# Recognizing a DUF1697 protein with a helical minibinder

How can a small helical protein grip a surface that mixes nonpolar side chains, polar loops and positive charges? This site on a bacterial DUF1697 domain-containing protein offers methionine, proline and phenylalanine for burial, but sets them among arginines, lysines, serines and asparagines that are comfortable in water. A binder has to cover the former while accommodating the latter. All structures and outcomes below come from a computational model, so they are plausible predictions that no experiment has checked.

Target sequence: MKTKDKKPYIALLRGVMPTGKNRIPKMAELQELLSSEFEGVRTYIQSGNIVFLSDKVRNEIAPKVSQLIKEHIGPDLPTVVATRKEVQEMLDMNPFIGENYDIARVFFTLTNSVLAPDLVEKLKKETFDGEELAIVDDRIYLYLPKDASRSKLNNNYVEKRLKIVATTRNFNTLSKLITMVDELTKE

Starting binder, 67 residues: QEEEESLERYFFLVILLYGDGDLAEALKIAEEARAKMPNYSDEFKELLIYLLRANGKNKEADEVEKQ

Predicted starting complex, target first:
Amino acid sequence: MKTKDKKPYIALLRGVMPTGKNRIPKMAELQELLSSEFEGVRTYIQSGNIVFLSDKVRNEIAPKVSQLIKEHIGPDLPTVVATRKEVQEMLDMNPFIGENYDIARVFFTLTNSVLAPDLVEKLKKETFDGEELAIVDDRIYLYLPKDASRSKLNNNYVEKRLKIVATTRNFNTLSKLITMVDELTKE
Amino acid sequence: QEEEESLERYFFLVILLYGDGDLAEALKIAEEARAKMPNYSDEFKELLIYLLRANGKNKEADEVEKQ
């Protein structure tokens, strides 16, 4: 089998909505479409999470995913591409641990953009009422407790401050994607 | 301005919970947003209607749609 150079990837769509112009009606249709280009394609839930094997590099993968979706389904959605190792490290390096943090309210913001150090330093100095942002070795974490009275933190806010393209997921989704990658690479 | 920022937070949370497949919790958060911000956006209204129907609450969705 000539799959020696194929590696597992995780693609995360930015901005999928249940309604409107950024809707993806069926994940099965997405899976079928991407299977024309990638091997072992599996999708997970409506936010647009995809695992597959490819011999391409991420700079080729991300625009190809976005292009196929735009051309065949309609939405023009940026794509963030990550490896199993990168996702696992993001989960492992989560600074919001311990009794004071509810993992269900910790969110993981992923990007393929390079972070500008001056923008990172400026953002880290901001304060937020009842919510928290952390950037650990260029990994972006949000803590959004249920009872925060005023909230500015979301994916769009981070994108504007850091001038990047990013997408955000919770712990359960990222953990599931790692499991799916491991299943895909078994044999 | 403060209401718009709070609505963006609710919108962000609802989309994350929807993306995780927790349609019931997503609806709960969306209903909290409606209760606290009576002048929410058309985009949020569409999301609320979708979540109501996805949770089997079609009469409630019809009422919101008429607004």
């Amino acid at each position: 089998m000539k799959t020696k150079d194929k590696k597992p990837y995780i693609a995360l769509l930015r901005g999928v909505m249940p309604t409107g112009k950024n809707r993806i009606p069926k994940m099965a249709e997405l899976q079928e479409l991407l299977s024309s280009e990638f091997e072992g394609v599996r999708t997970y839930i409506q936010s647009g999470n995809i695992v597959f094997l490819s011999d391409k590099v991420r700079n080729e993968i991300a625009p190809k995913v976005s292009q196929l979706i735009k051309e065949h389904i309609g939405p023009d959605l940026p794509t963030v591409v990550a490896t199993r190792k990168e996702v696992q490290e993001m989960l492992d390096m989560n600074p919001f641990i311990g009794e004071n943090y509810d993992i269900a309210r910790v969110f993981f913001t992923l990007t393929n953009s390079v972070l500008a150090p001056d923008l990172v330093e400026k953002l880290k100095k901001e304060t937020f009422d009842g919510e928290e942002l952390a950037i650990v070795d260029d990994r972006i974490y949000l803590y959004l407790p249920k009872d925060a009275s005023r909230s500015k933190l979301n994916n769009n806010y981070v994108e504007k401050r850091l001038k990047i393209v990013a997408t955000t997921r919770n712990f359960n989704t990222l953990s599931k994607l790692i499991t799916m990658v491991d299943e895909l690479t078994k044999e | 301005q403060e209401e718009e920022e709070s609505l963006e937070r609710y919108f962000f949370l609802v989309i994350l919970l929807y993306g995780d497949g927790d349609l019931a919790e997503a609806l709960k958060i969306a209903e909290e947003a409606r209760a606290k911000m009576p002048n929410y956006s058309d985009e949020f209204k569409e999301l609320l209607i979708y979540l109501l129907r996805a949770n089997g609450k079609n009469k409630e969705a019809d009422e919101v749609e008429k607004q």

Helix 1 of the binder supplies most of the starting interface, with helices 2 and 3 contributing at the margins. Each variant is made from, and compared with, the best design so far, called the parent sequence.

## E2D

Glu2, at the start of binder helix 1, forms a salt bridge with target Arg150. Aspartate keeps the charge on a side chain one methylene shorter.

The variant ranks about level with the parent sequence and is not kept. Asp2 has no lasting contact with the target, which suggests that this salt bridge contributes little, as is common for ion pairs exposed to water.

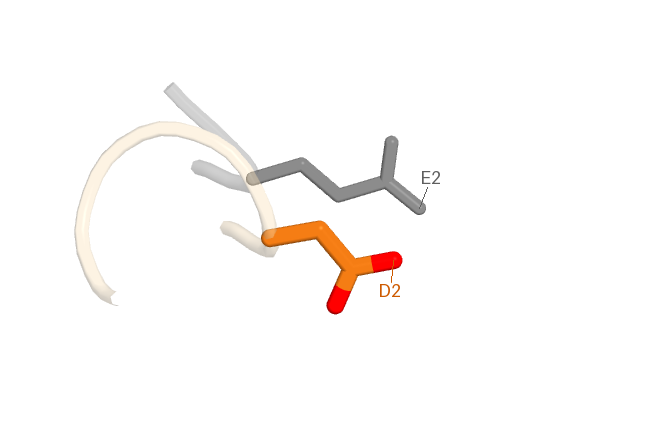
E2D, with the old binder laid onto the new pose, the old side chain gray and the new one orange; target residues, blue in the close-ups, are too distant to appear here. Dashes in these pictures mark polar contacts in a single prediction; a bond that most other predictions lack is treated as absent in the text.

## Y18V

Binder Tyr18, in helix 1, rests against target Pro18 and Gln46. The mutation exchanges its ring for a small, branched side chain.

The ranking hardly moves, and tyrosine stays. Val18 makes no persistent contact, so the tyrosine's contacts appear to add little net benefit.

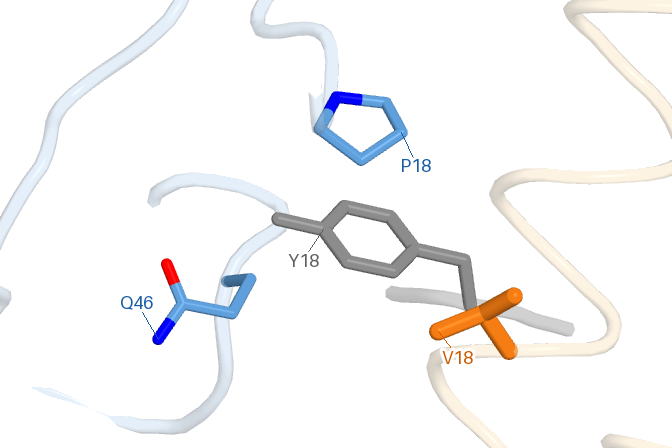
Y18V beside target Pro18 and Gln46.

## Y50H

In helix 3, binder Tyr50 lies against target Pro18 and Thr19. Histidine offers a smaller, more polar ring.

The predicted effect is neutral, leaving the parent sequence unchanged. His50 no longer holds steady against the target loop, while binder Tyr10 picks up target Ser149. Either the lost contacts are minor or the new one offsets them.

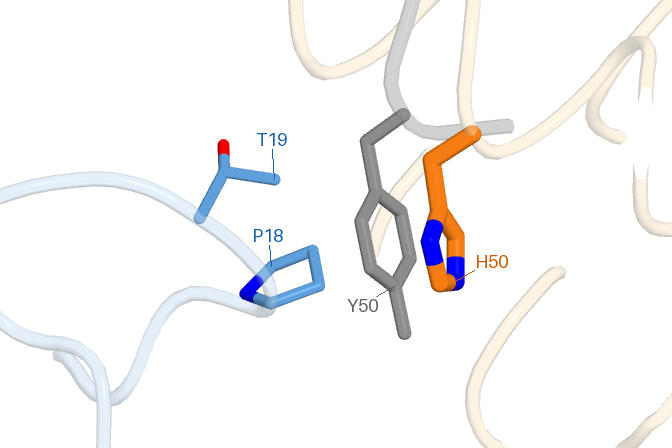
Y50H with target Pro18 and Thr19.

## K28R

Lys28, on binder helix 2, sits near another positive charge, target Lys146. Arginine spreads the same charge over a flat guanidinium group.

This variant ranks better, and K28R is carried forward. Arg28 also has a positive neighbor, target Arg105, and binder Tyr10 gains contact with target Ser149. The contacts do not explain the improvement: like charges remain close, and the same Tyr10 contact accompanies Y50H without a net gain.

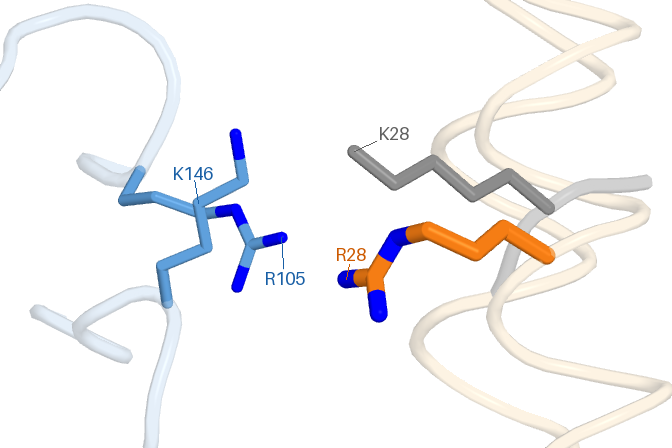
K28R with target Arg105 and Lys146.

## D20F

Binder Asp20, late in helix 1, touches target Asn170 and hydrogen-bonds to it. Phenylalanine replaces the carboxylate with a nonpolar ring.

The variant scores about the same as the parent sequence and is set aside. Phe20 meets target Phe107 and Asn170 without the hydrogen bond. Elsewhere, binder Arg9 loses its bond to the backbone of target Ser151, binder Phe12 leaves target Leu144, and binder Lys36 moves away from target Arg150. New packing and reduced repulsion may roughly repay the losses.

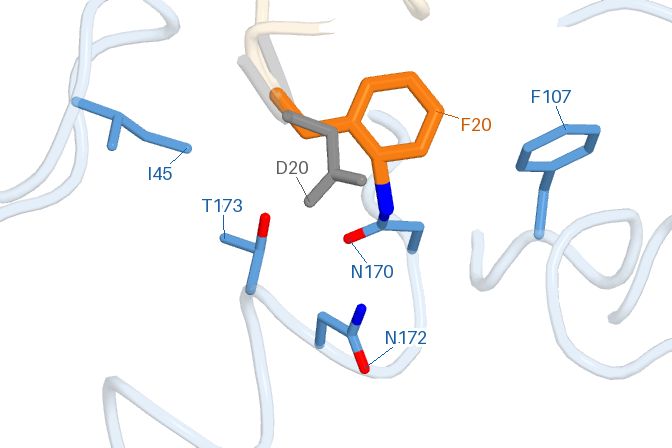
D20F among target Ile45, Phe107, Asn170, Asn172 and Thr173.

## L47F

Leu47 of binder helix 3 touches target Pro18. Phenylalanine is also hydrophobic, but larger and flatter.

The predicted effect is negative, so leucine remains. Phe47 still meets the proline, and binder Tyr10 gains a hydrogen bond to target Arg150, but binder Tyr50 loses target Thr19. The ring finds no additional partner and may disturb how helix 3 sits against the loop.

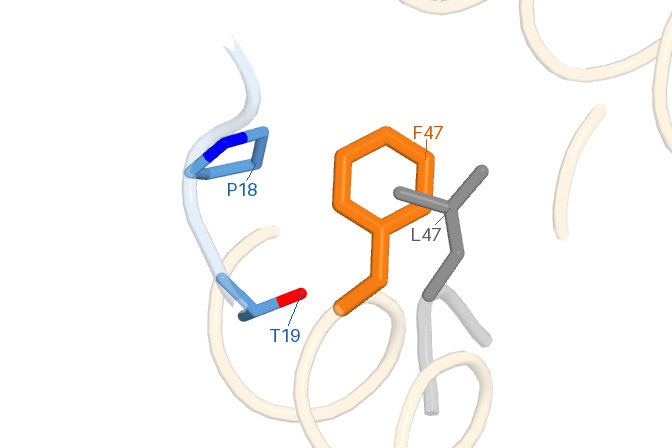
L47F next to target Pro18 and Thr19.

## F12W

Binder Phe12, midway along helix 1, contacts target Leu144, Asn154, Asn155 and Thr168. Tryptophan enlarges the aromatic surface.

F12W scores above the parent sequence and joins K28R. Trp12 lies against target Met17 and Asn154, and its neighbors adjust. Binder Leu13 reaches target Arg150, the backbone of binder Gly19 hydrogen-bonds to target Ser47, and binder Asp20 touches target Arg169. The hydrogen bonds from binder Arg9 to target Ser151 and from binder Asp20 to target Asn170 disappear, as does the close approach of binder Lys36 to target Arg150. The benefit probably reflects a better fit along the helix as a whole.

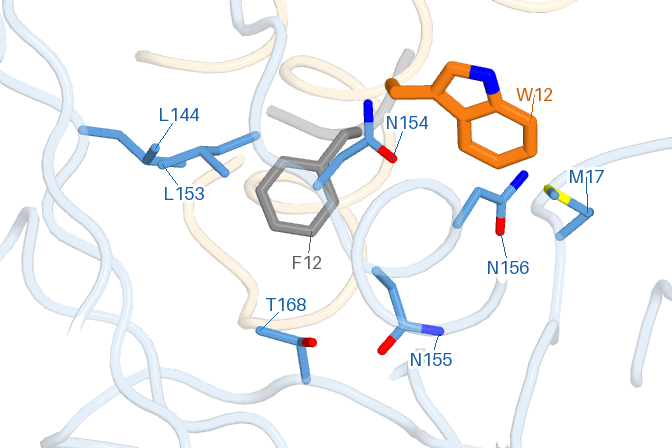
F12W with target Met17, Leu144, Leu153, Asn154, Asn155, Asn156 and Thr168.

## R9L/I15M

Both mutations fall in binder helix 1. Arg9 runs along target Arg150, Ser151 and Lys152, with a backbone-to-backbone hydrogen bond to the serine and its charge close to that of Arg150. Binder Ile15 covers target Met17 and Pro18.

The pair ranks worse and is dropped. Leu9 and Met15 keep the same neighbors, but the backbone bond is gone and binder Trp12 loses target Met17. These losses seem to outweigh any relief of repulsion, although neither mutation can be blamed individually.

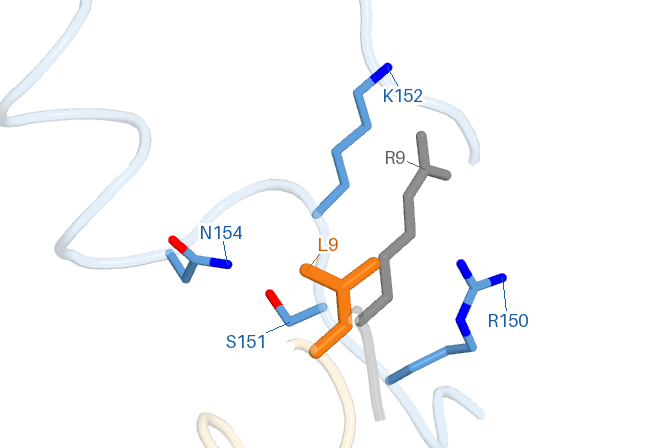
R9L with target Arg150, Ser151, Lys152 and Asn154.

## Y10Q

Tyr10 of binder helix 1 leans on target Ser149 and Arg150. Glutamine can also form hydrogen bonds but has no ring.

The variant scores below the parent sequence, which retains tyrosine. Gln10 finds no stable partner, and the binder shifts on the target. Binder Leu13 trades target Ser149 for Phe107, while binder Arg9 and Trp12 lose their packing against target Arg150 and Met17, respectively. A ring here may help hold the helix in position.

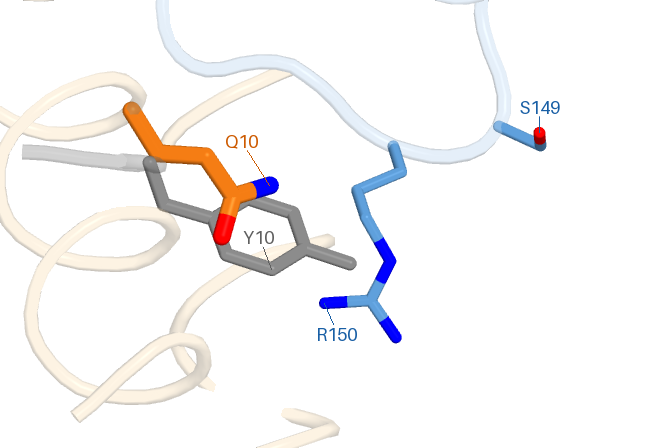
Y10Q beside target Ser149 and Arg150.

## K36R/L47F

In the current parent sequence, Lys36 of helix 2 has no consistent target contact, and Leu47 of helix 3 only grazes target Pro18. Both receive larger side chains.

This variant ranks far worse, and neither mutation is kept. Arg36 presses against the like-charged target Arg150, Phe47 meets target Pro18, and the binder moves. Binder Trp12 exchanges target Met17 for Leu144 and Thr168, and binder Leu13 leaves target Arg150. Repulsion may compound the penalty seen earlier for L47F, but K36R is not tested alone.

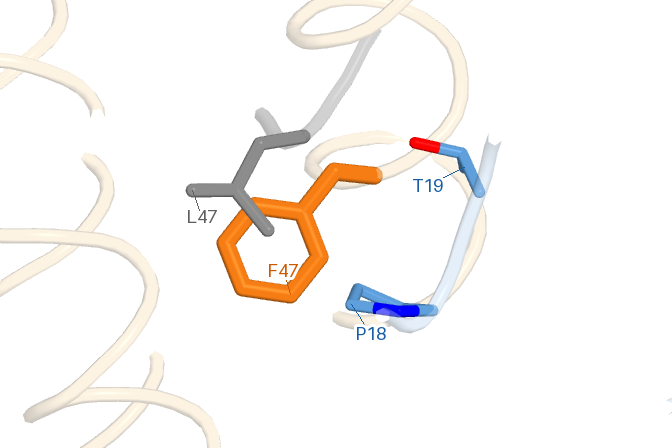
L47F, from K36R/L47F, with target Pro18 and Thr19.

## Y18W

Binder Tyr18 still sits against target Pro18 and Gln46. This time the substitute is tryptophan.

The predicted effect is positive, and Y18W enters the parent sequence. Trp18 preserves those contacts and extends to target Val16 and Met17. Since valine here earlier costs nothing, the likely explanation is that the indole covers loop surface that neither smaller residue reaches.

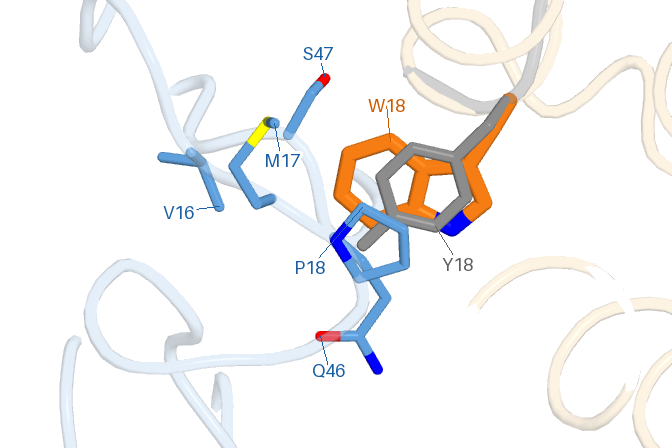
Y18W with target Val16, Met17, Pro18, Gln46 and Ser47.

## R9A/Y10F

Binder Arg9 contacts target Arg150, Ser151 and Lys152, and binder Tyr10 touches the same arginine. The mutations trim the first side chain to a methyl group and remove the hydroxyl from the second.

Together they leave the ranking essentially unchanged and are not adopted. Ala9 touches only target Ser151, Phe10 meets target Ser149 and Arg150, and binder Glu25 settles against target Arg105. Unless opposing effects cancel, the long side chain and the hydroxyl are both dispensable. The contrast with Y10Q points to the ring as the useful part of Tyr10.

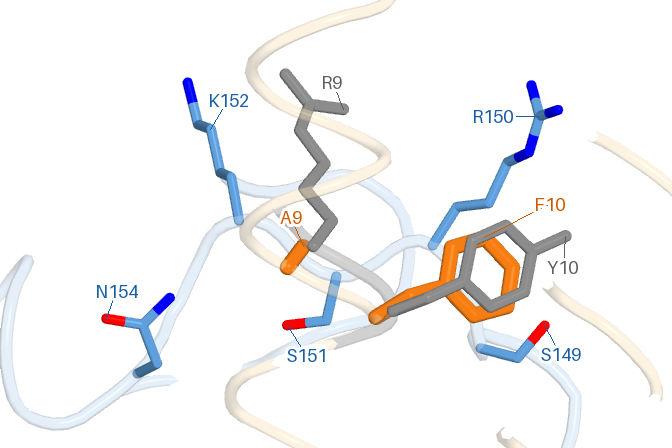
R9A/Y10F with target Ser149, Arg150, Ser151, Lys152 and Asn154.

## R9N/M37F

Binder Arg9, still alongside target Arg150, Ser151 and Lys152, becomes a short, neutral amide. Met37, in a binder loop without lasting target contact, becomes phenylalanine.

The variant scores above the parent sequence, and both mutations are retained. Asn9 touches target Arg150 and Ser151 and hydrogen-bonds to their backbone, whereas Phe37 stays out of the interface. Binder Glu25 gains contact with target Arg105, and binder Arg28 nears the positive charge of target Arg150. An uncharged partner for this basic loop's backbone is a plausible cause, but an indirect contribution from Phe37 cannot be excluded.

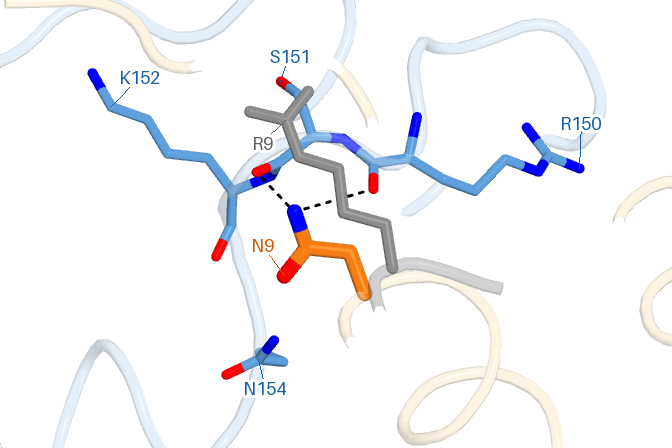
R9N with target Arg150, Ser151, Lys152 and Asn154.

## V14A

Val14 lies in binder helix 1 and has no regular contact with the target. Alanine removes its branching.

V14A ranks better and is carried forward. Ala14 likewise stays clear of the target, while binder Glu25 loses its packing against target Arg105 and binder Arg28 withdraws from target Arg150. Direct contacts offer no explanation. Alanine favors helices more than valine does, so the gain may arise within the binder.

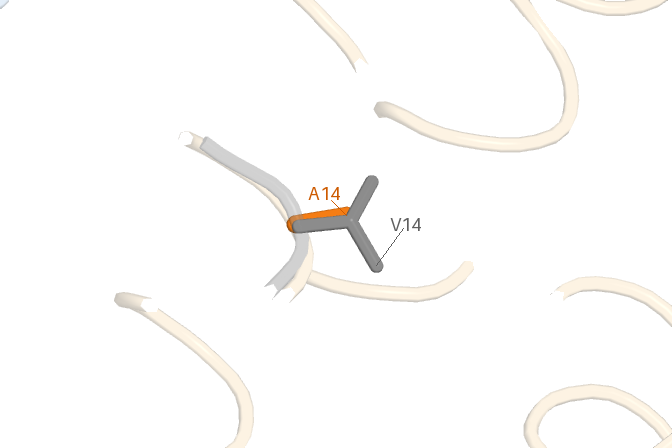
V14A, with no target residue near enough to be drawn.

## D20P

Binder Asp20 now touches target Arg169 and Asn170, and hydrogen-bonds to the Asn170 backbone and to target Thr173. Proline has neither a carboxylate nor a backbone NH.

The predicted effect is negative, and aspartate stays. Pro20 merely touches target Asn170, and binder Gly19 loses its backbone bond to target Ser47. Because phenylalanine is tolerated here in an earlier parent sequence, proline's backbone constraint may matter more than the missing carboxylate.

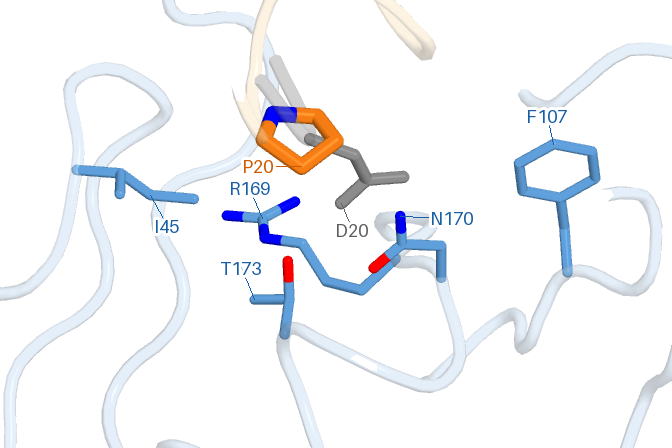
D20P among target Ile45, Phe107, Arg169, Asn170 and Thr173.

## The resulting design

The best design carries R9N/F12W/V14A/Y18W/K28R/M37F. It ranks far better than the starting binder, and its interface is predicted with confidence.

Final sequence: QEEEESLENYFWLAILLWGDGDLAEALRIAEEARAKFPNYSDEFKELLIYLLRANGKNKEADEVEKQ

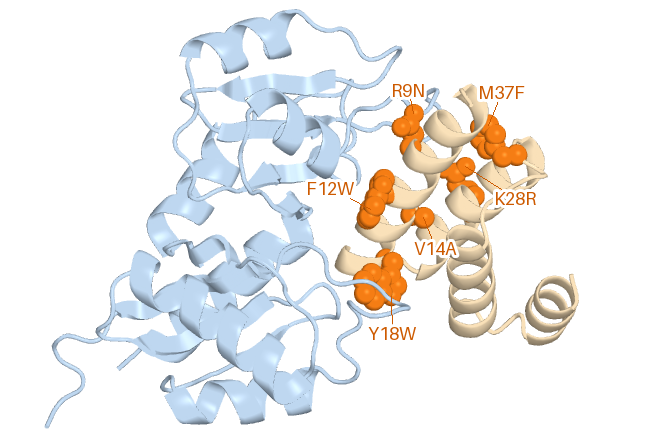
The whole final complex, with the target pale blue, the binder pale orange and the side chains that differ from the start shown as orange spheres.

## What this target asks of a binder

The predictions favor an interface carried by helix 1. Tryptophans at binder positions 12 and 18, together with Phe11 and Ile15, cover the target loop around Met17 and Pro18, while binder Leu16 meets target Phe107 and Thr168. Beside target Arg150, the favored arrangement has a ring at binder position 10 and a neutral hydrogen-bonding residue at position 9, although Asn9 is tested only together with Phe37. Binder Gly19 and Asp20 add hydrogen bonds to target Ser47, Asn170 and Thr173, and binder Glu25 pairs with target Arg105. Alanine at binder position 14 and arginine at 28 are preferred for less evident reasons.

Binder positions 2 and 50 tolerate the substitutions tried. The predictions disfavor glutamine at 10, proline at 20, the R9L/I15M pair and phenylalanine at 47, especially when the last comes with an arginine at 36 crowding target Arg150.